The nanobody covered a surface made of two adjoining parts: a helix bearing both leucines and positively charged side chains, and the short strands beside it. The target was an ArsR/SmtB family transcription factor from Aquimonas.

Target sequence: MQSDLALRRLAALAQPTRLALFRRLLRRGSEGVSASWLMAEFGIGGTALSFHLKALLRAGLIDGVSSPDGPRYRAQPRALGELLEAIAAECCIEAERGCDLDRRSNPPTTATLAVPLRTQEPLHAPA

Starting nanobody: DVQLVESGGGLVQAGGSLGLSCAASGTIFSDGIVGWYRQAPGKQREMVATSLDDETLTYADSAKGRFTISRDNAKNTVYLQMNSLKPEDTAVYYCNYWDLDYDPGGDNYWGQGTQVTVSS

Predicted complex (target, then binder):
């Protein structure tokens, strides 16, 4: 995956509304959903939805499929998988041994790397 | 009003190639999704290829490696180059434009279709 595409995908997901939209579309599967459904579900207007969907579309994280009932939006799980693989490949290149990303079948007995991950809720300007 | 006109369909032997084009009037493709769809007899219309811009292209699995979508913004035209054609590619091929700038649930625009027939 080229780095420009990876950056576009990360940037598209680095926004609370777009991340929520993308995760919901992943749950809805290959049938996708209409724009009116998304506007109702997220309580956002058409202009705001269009802005977010265009960013996701241009990143290739979602696509639009036309139908007699109008456009439906659906997630591209392959695009997410490609992004994650590209990131993981860079992570493990510098590790000489034990890239622990794949040690799910033998979990550590104690977490000696108990680095506290402090996630701060992002300050969100009122819409 | 928006009109989409497909051309380039016809009869071709299996393994052959065919180029489709779709010219638009009453709109500009630049800020929307343009695409090719097809409908075989007795089947639902299905996506073949779409383009949002020069770099954001989507292909159905059946089209990957054989078909290429491209666009010429100066001519307001979208193309579908179809290579290595198979009898199962026989269908009516439709051009579609989906304008994203004004309404994310807004109208799709469809052409009337062009017949592609691939003989074995």
């Amino acid at each position: 995956m080229q780095s420009d595409l990876a950056l576009r995908r990360l940037a598209a997901l680095a926004q609370p509304t777009r991340l929520a939209l993308f995760r919901r579309l992943l749950r809805r599967g290959s049938e996708g959903v209409s724009a009116s459904w998304l506007m109702a579900e997220f309580g956002i207007g058409g202009t705001a939805l269009s802005f977010h969907l265009k960013a996701l579309l241009r990143a290739g994280l979602i696509d639009g499929v036309s139908s007699p009932d109008g456009p439906r939006y659906r997630a591209q799980p392959r695009a997410l998988g490609e992004l994650l693989e590209a990131i993981a490949a860079e992570c493990c290149i510098e590790a000489e041994r034990g890239c622990d990303l794949d040690r799910r079948s033998n979990p550590p007995t104690t977490a000696t790397l108990a680095v506290p991950l402090r996630t701060q809720e992002p300050l969100h300007a009122p819409a | 009003d928006v009109q989409l006109v497909e051309s380039g369909g016809g009869l071709v032997q299996a393994g052959g190639s065919l180029g489709l084009s779709c010219a638009a009037s009453g709109t500009i493709f630049s800020d929307g999704i343009v695409g090719w769809y097809r409908q075989a007899p007795g089947k639902q219309r299905e996506m073949v290829a779409t383009s949002l811009d020069d770099e954001t292209l989507t292909y159905a699995d059946s089209a990957k490696g054989r078909f290429t979508i491209s666009r010429d913004n100066a001519k307001n035209t979208v193309y579908l180059q179809m290579n290595s054609l198979k009898p199962e590619d026989t269908a009516v091929y439709y051009c579609n434009y989906w304008d994203l700038d004004y309404d994310p649930g807004g109208d799709n625009y469809w052409g009337q279709g062009t017949q592609v027939t691939v003989s074995s």

Residues are numbered sequentially along each chain, with no antibody numbering scheme. Every structure and outcome here was predicted by a model, and none was checked by experiment. Each candidate was made from, and compared with, the best design so far.

## Candidate 1: L52M, D54E

In the binder's CDR2, L52 lay against target L57 and R58, while D54 had no steady partner. With both replaced, predicted affinity was higher, and the pair was kept. M52 also reached target K54, perhaps through its longer, flexible side chain, while E54 stayed free. Elsewhere, binder D31 gained a salt bridge to target R58.

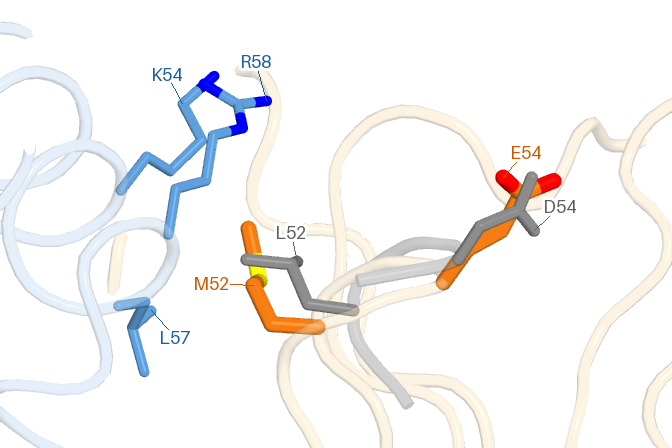
L52M and D54E near target K54, L57 and R58, with old side chains gray, new ones orange and target residues blue. Each close-up shows one of several predicted models, with close polar atoms joined by dashes; some don't hold up in repeat predictions, and the text doesn't count them.

## Candidate 2: I33Q, T56F

Binder I33, in CDR1, touched target L57 and G64; T56, in CDR2, hydrogen-bonded to the target's R58 backbone. This candidate was a far poorer predicted binder and could not be placed reliably. Glutamine may have suited the nonpolar contact badly, and phenylalanine has no hydroxyl to offer.

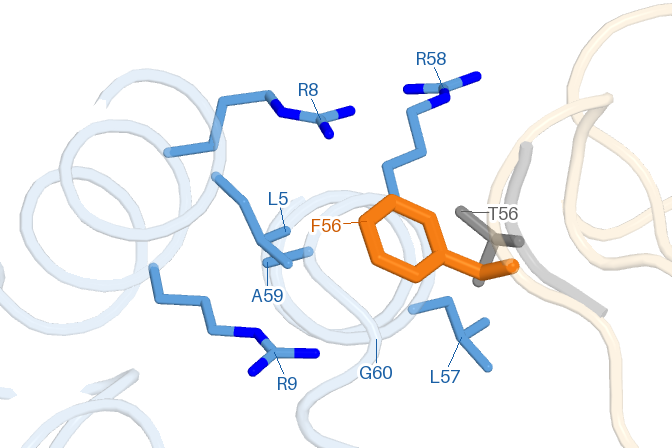
T56F near target L57, R58 and A59.

## Candidate 3: D31E, I33G

Two CDR1 residues changed: D31, paired with target R58, and I33, resting on target L57 and G64. Predicted affinity fell sharply, leaving no trustworthy pose. Glutamate preserved the charge, so losing the isoleucine side chain seemed the likelier cause.

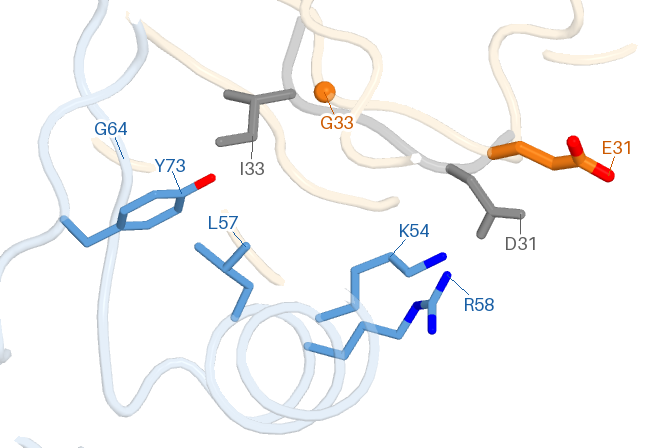
D31E and I33G near target L57, R58 and G64.

## Candidate 4: D31L, N108G

Here the binder's D31, salt-bridged to target R58, was replaced along with CDR3's N108, which grazed target S66. The result was a poorer predicted binder. Neither new residue made steady contact. The lost charge pair may have mattered, as may glycine's added flexibility.

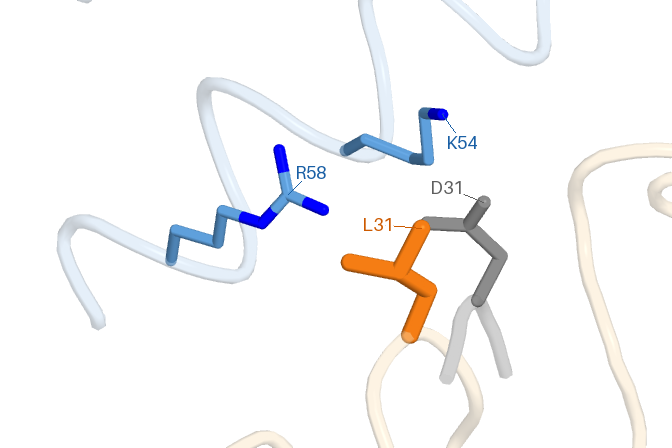
D31L near target K54 and R58.

## Candidate 5: M52L, L100M, Y102T, D103E

Binder M52 touched target K54, L57 and R58. In CDR3, L100 hydrogen-bonded through its backbone to target S50, Y102 brushed target G46, T47 and S50, and D103 brushed that serine too. Predicted affinity rose, and all four replacements were carried forward.

M100 nestled against target K54, L57 and Y73 and added a backbone hydrogen bond to the lysine. T102 bonded backbone to backbone with target T47. L52 retained only target L57, and E103 had no steady partner. A closer fit of CDR3 along the helix probably outweighed the losses, though no single replacement could be credited.

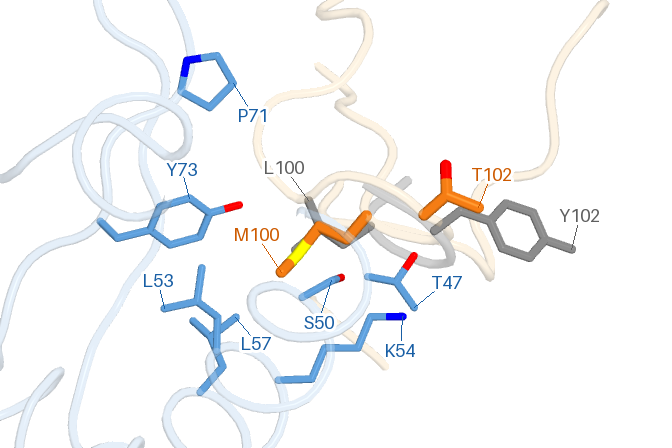
L100M and Y102T near target T47, S50, K54, L57 and Y73.

## Candidate 6: W98E, T102Y

The binder's W98, in CDR3, spread across target G64, V65, S66, P71 and Y73, hydrogen-bonding to the last; T102 held target T47. Replacing them gave a much poorer predicted binder with no dependable pose. Earlier designs had accommodated Y102, so suspicion fell on exchanging a broad aromatic ring for a small charged group.

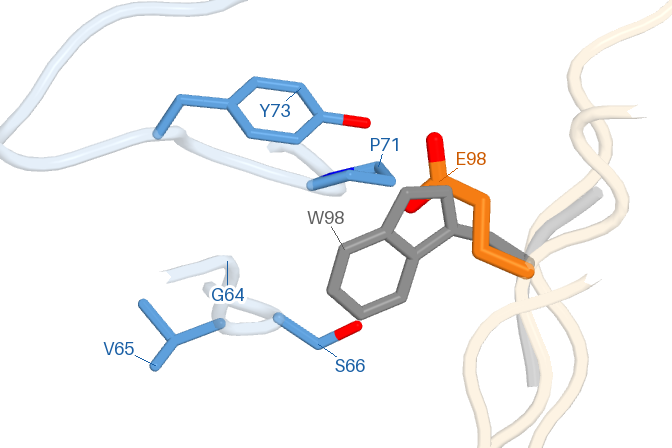
W98E near target G64, V65, S66, P71 and Y73.

## Candidate 7: T50L, N96Q

Binder T50, in CDR2, just reached target G64, and N96, in CDR3, hydrogen-bonded to target S66. Predicted affinity was far lower. The binder shifted: Q96 bonded to the target's G64 backbone, L50 found no steady partner, and framework Y37 lost target S66. The larger side chains may have disturbed the fit against the strands.

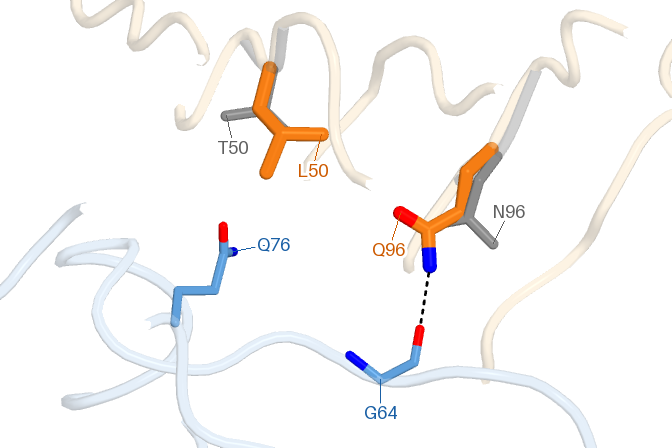
N96Q and T50L near target G64 and Q76.

## Candidate 8: I33L, D53T, D101H, T102S

On the binder, I33 contacted target L57, D53 in CDR2 formed a salt bridge with target R58, D101 skimmed target S50 and K54, and T102 bonded to target T47. Together the replacements made a far poorer predicted binder, whose position was uncertain. Removing two acids beside a basic helix was one plausible cause.

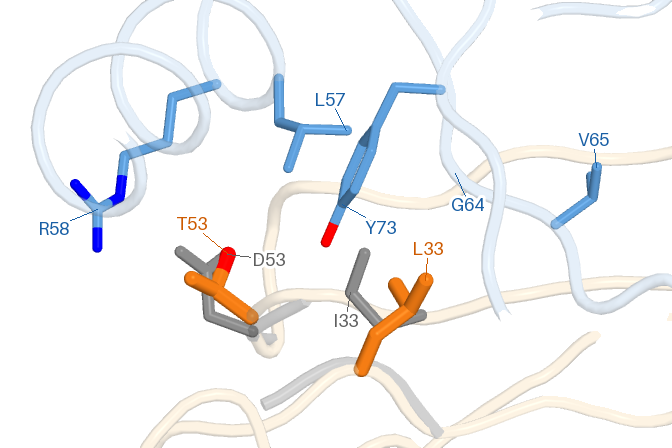
I33L and D53T near target L57 and R58.

## Candidate 9: D31N, L52Y, T58S, M100L

Binder D31 now only grazed target K54. L52 met target L57, T58 in CDR2 met target D63, and M100 engaged target S50, K54, L57 and Y73. Predicted affinity dropped steeply. In a shifted pose, Y52 lay on target L5 and G60, L100 moved to target R58, and binder Y37 left target S66. Since earlier designs carried L100, the bulky tyrosine was a likelier culprit.

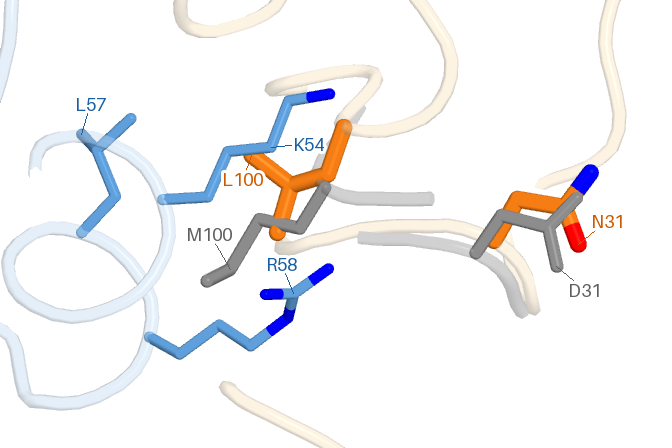
M100L and D31N near target K54, L57 and R58.

## Candidate 10: L52N, D101Y

The binder's L52 leaned on target L57, and D101 lightly touched target S50 and K54. This pair yielded a much poorer predicted binder, with no credible placement. It may have suffered from losing a hydrophobic contact, a negative charge near the lysine, or both.

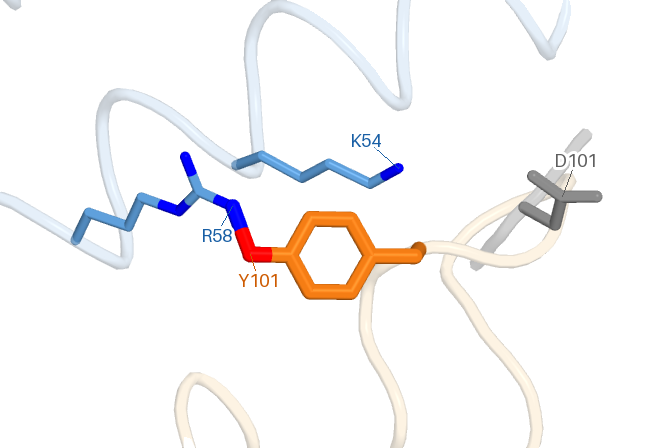
D101Y near target K54 and R58.

## Candidate 11: T58N, N96D

Binder T58 rested on target D63, and N96 hydrogen-bonded to target S66. The candidate was a better predicted binder and became the best design so far. N58 and D96 kept the same partners, while binder T56 gained contact with target L57. Aspartate matches asparagine's length and may accept the serine's hydrogen bond more strongly, but the contacts did not clearly explain the gain.

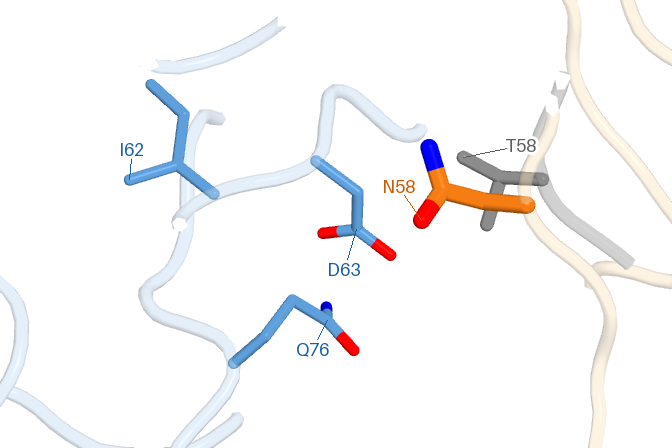
T58N near target I62, D63 and Q76.

## Candidate 12: D101Q, G105M

Both CDR3 residues made only glancing contact, D101 with target S50 and K54, and G105 with target P71 and Y73. Predicted affinity was much lower, and no reliable pose emerged. The loop may have needed glycine's small size and backbone freedom, or the aspartate's charge.

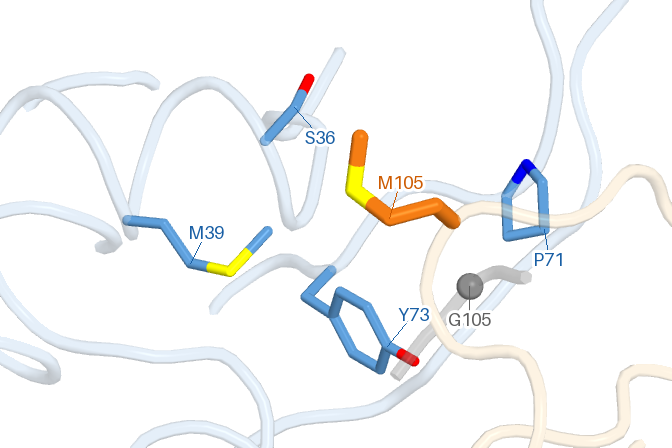
G105M near target P71 and Y73.

## Candidate 13: N58H, N108L

Binder N58 touched target D63; N108 now hydrogen-bonded to target S66 and lay against P71. A far poorer predicted binder resulted, without a convincing pose. Leucine could not supply that side-chain hydrogen bond, and histidine may have been too bulky.

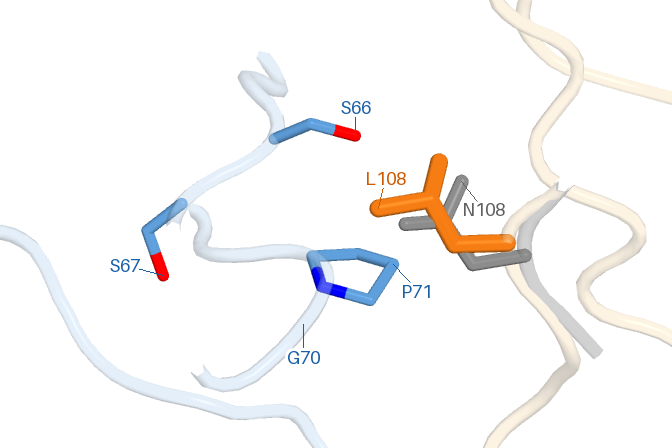
N108L near target S66 and P71.

## Candidate 14: T50A, N58R

In CDR2, T50 brushed target G64 and N58 sat against target D63. Predicted affinity fell a long way, and the binder's placement was unresolved. Although arginine could in principle pair with that aspartate, it may have been too long or unwelcome near the target's own arginines.

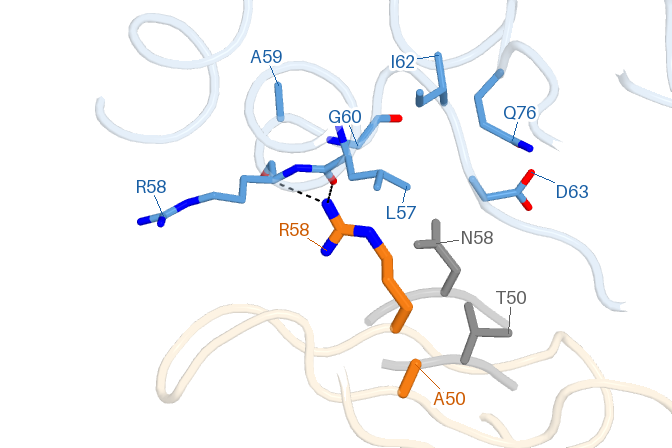
N58R and T50A near target R58, I62 and D63.

## Candidate 15: D31N, D53Y, D96L, P104N

Binder D31 had no steady partner, D53 paired with target R58, and D96 bonded to target S66. P104, in CDR3, fitted among target A35, G46, L49, S50 and L53. This was a much poorer predicted binder, lacking a reliable pose. Two polar links and a compact nonpolar contact were altered at once, and any could have been responsible.

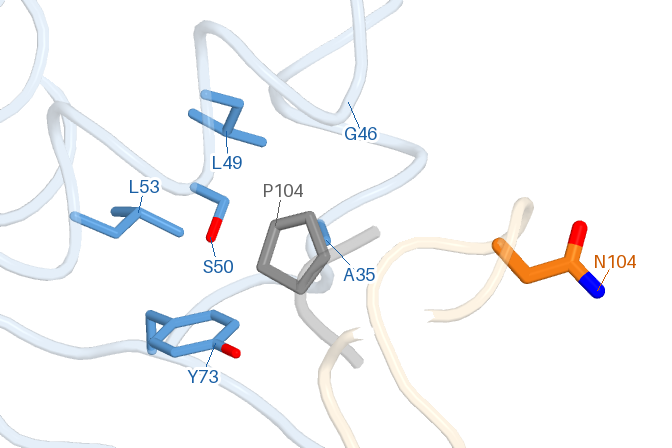
P104N near target A35, G46, L49, S50 and L53.

## What the target wants from a binder

Candidate 11 was the best design overall, carrying D54E, T58N, N96D, L100M, Y102T and D103E. Its predicted affinity was far higher than the starting nanobody's, with moderate confidence in the modelled interface.

Final sequence: DVQLVESGGGLVQAGGSLGLSCAASGTIFSDGIVGWYRQAPGKQREMVATSLDEETLNYADSAKGRFTISRDNAKNTVYLQMNSLKPEDTAVYYCDYWDMDTEPGGDNYWGQGTQVTVSS

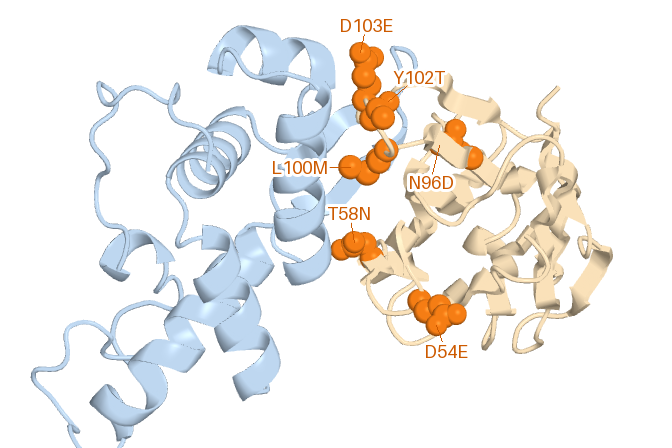
The final complex, with the target pale blue, the binder pale orange and side chains differing from the start as orange spheres.

Along the helix, the predictions favored nonpolar binder side chains around target L57: I33, leucine or methionine at 52, and M100. They also favored compact P104 against target L49 and L53, backbone hydrogen bonds from binder positions 100 and 102, and an acid, finally D53, facing target R58.

On the strands, they favored the broad ring of binder W98 over target P71 and Y73, with short polar D96 and N108 and framework Y37 bonding to target S66.

The predictions argued against shrinking or adding polarity to the nonpolar contacts, removing acids near target K54 and R58, and enlarging binder positions 52, 58, 96 or 105 with bulky side chains. Because replacements always came in groups, each preference remained an inference.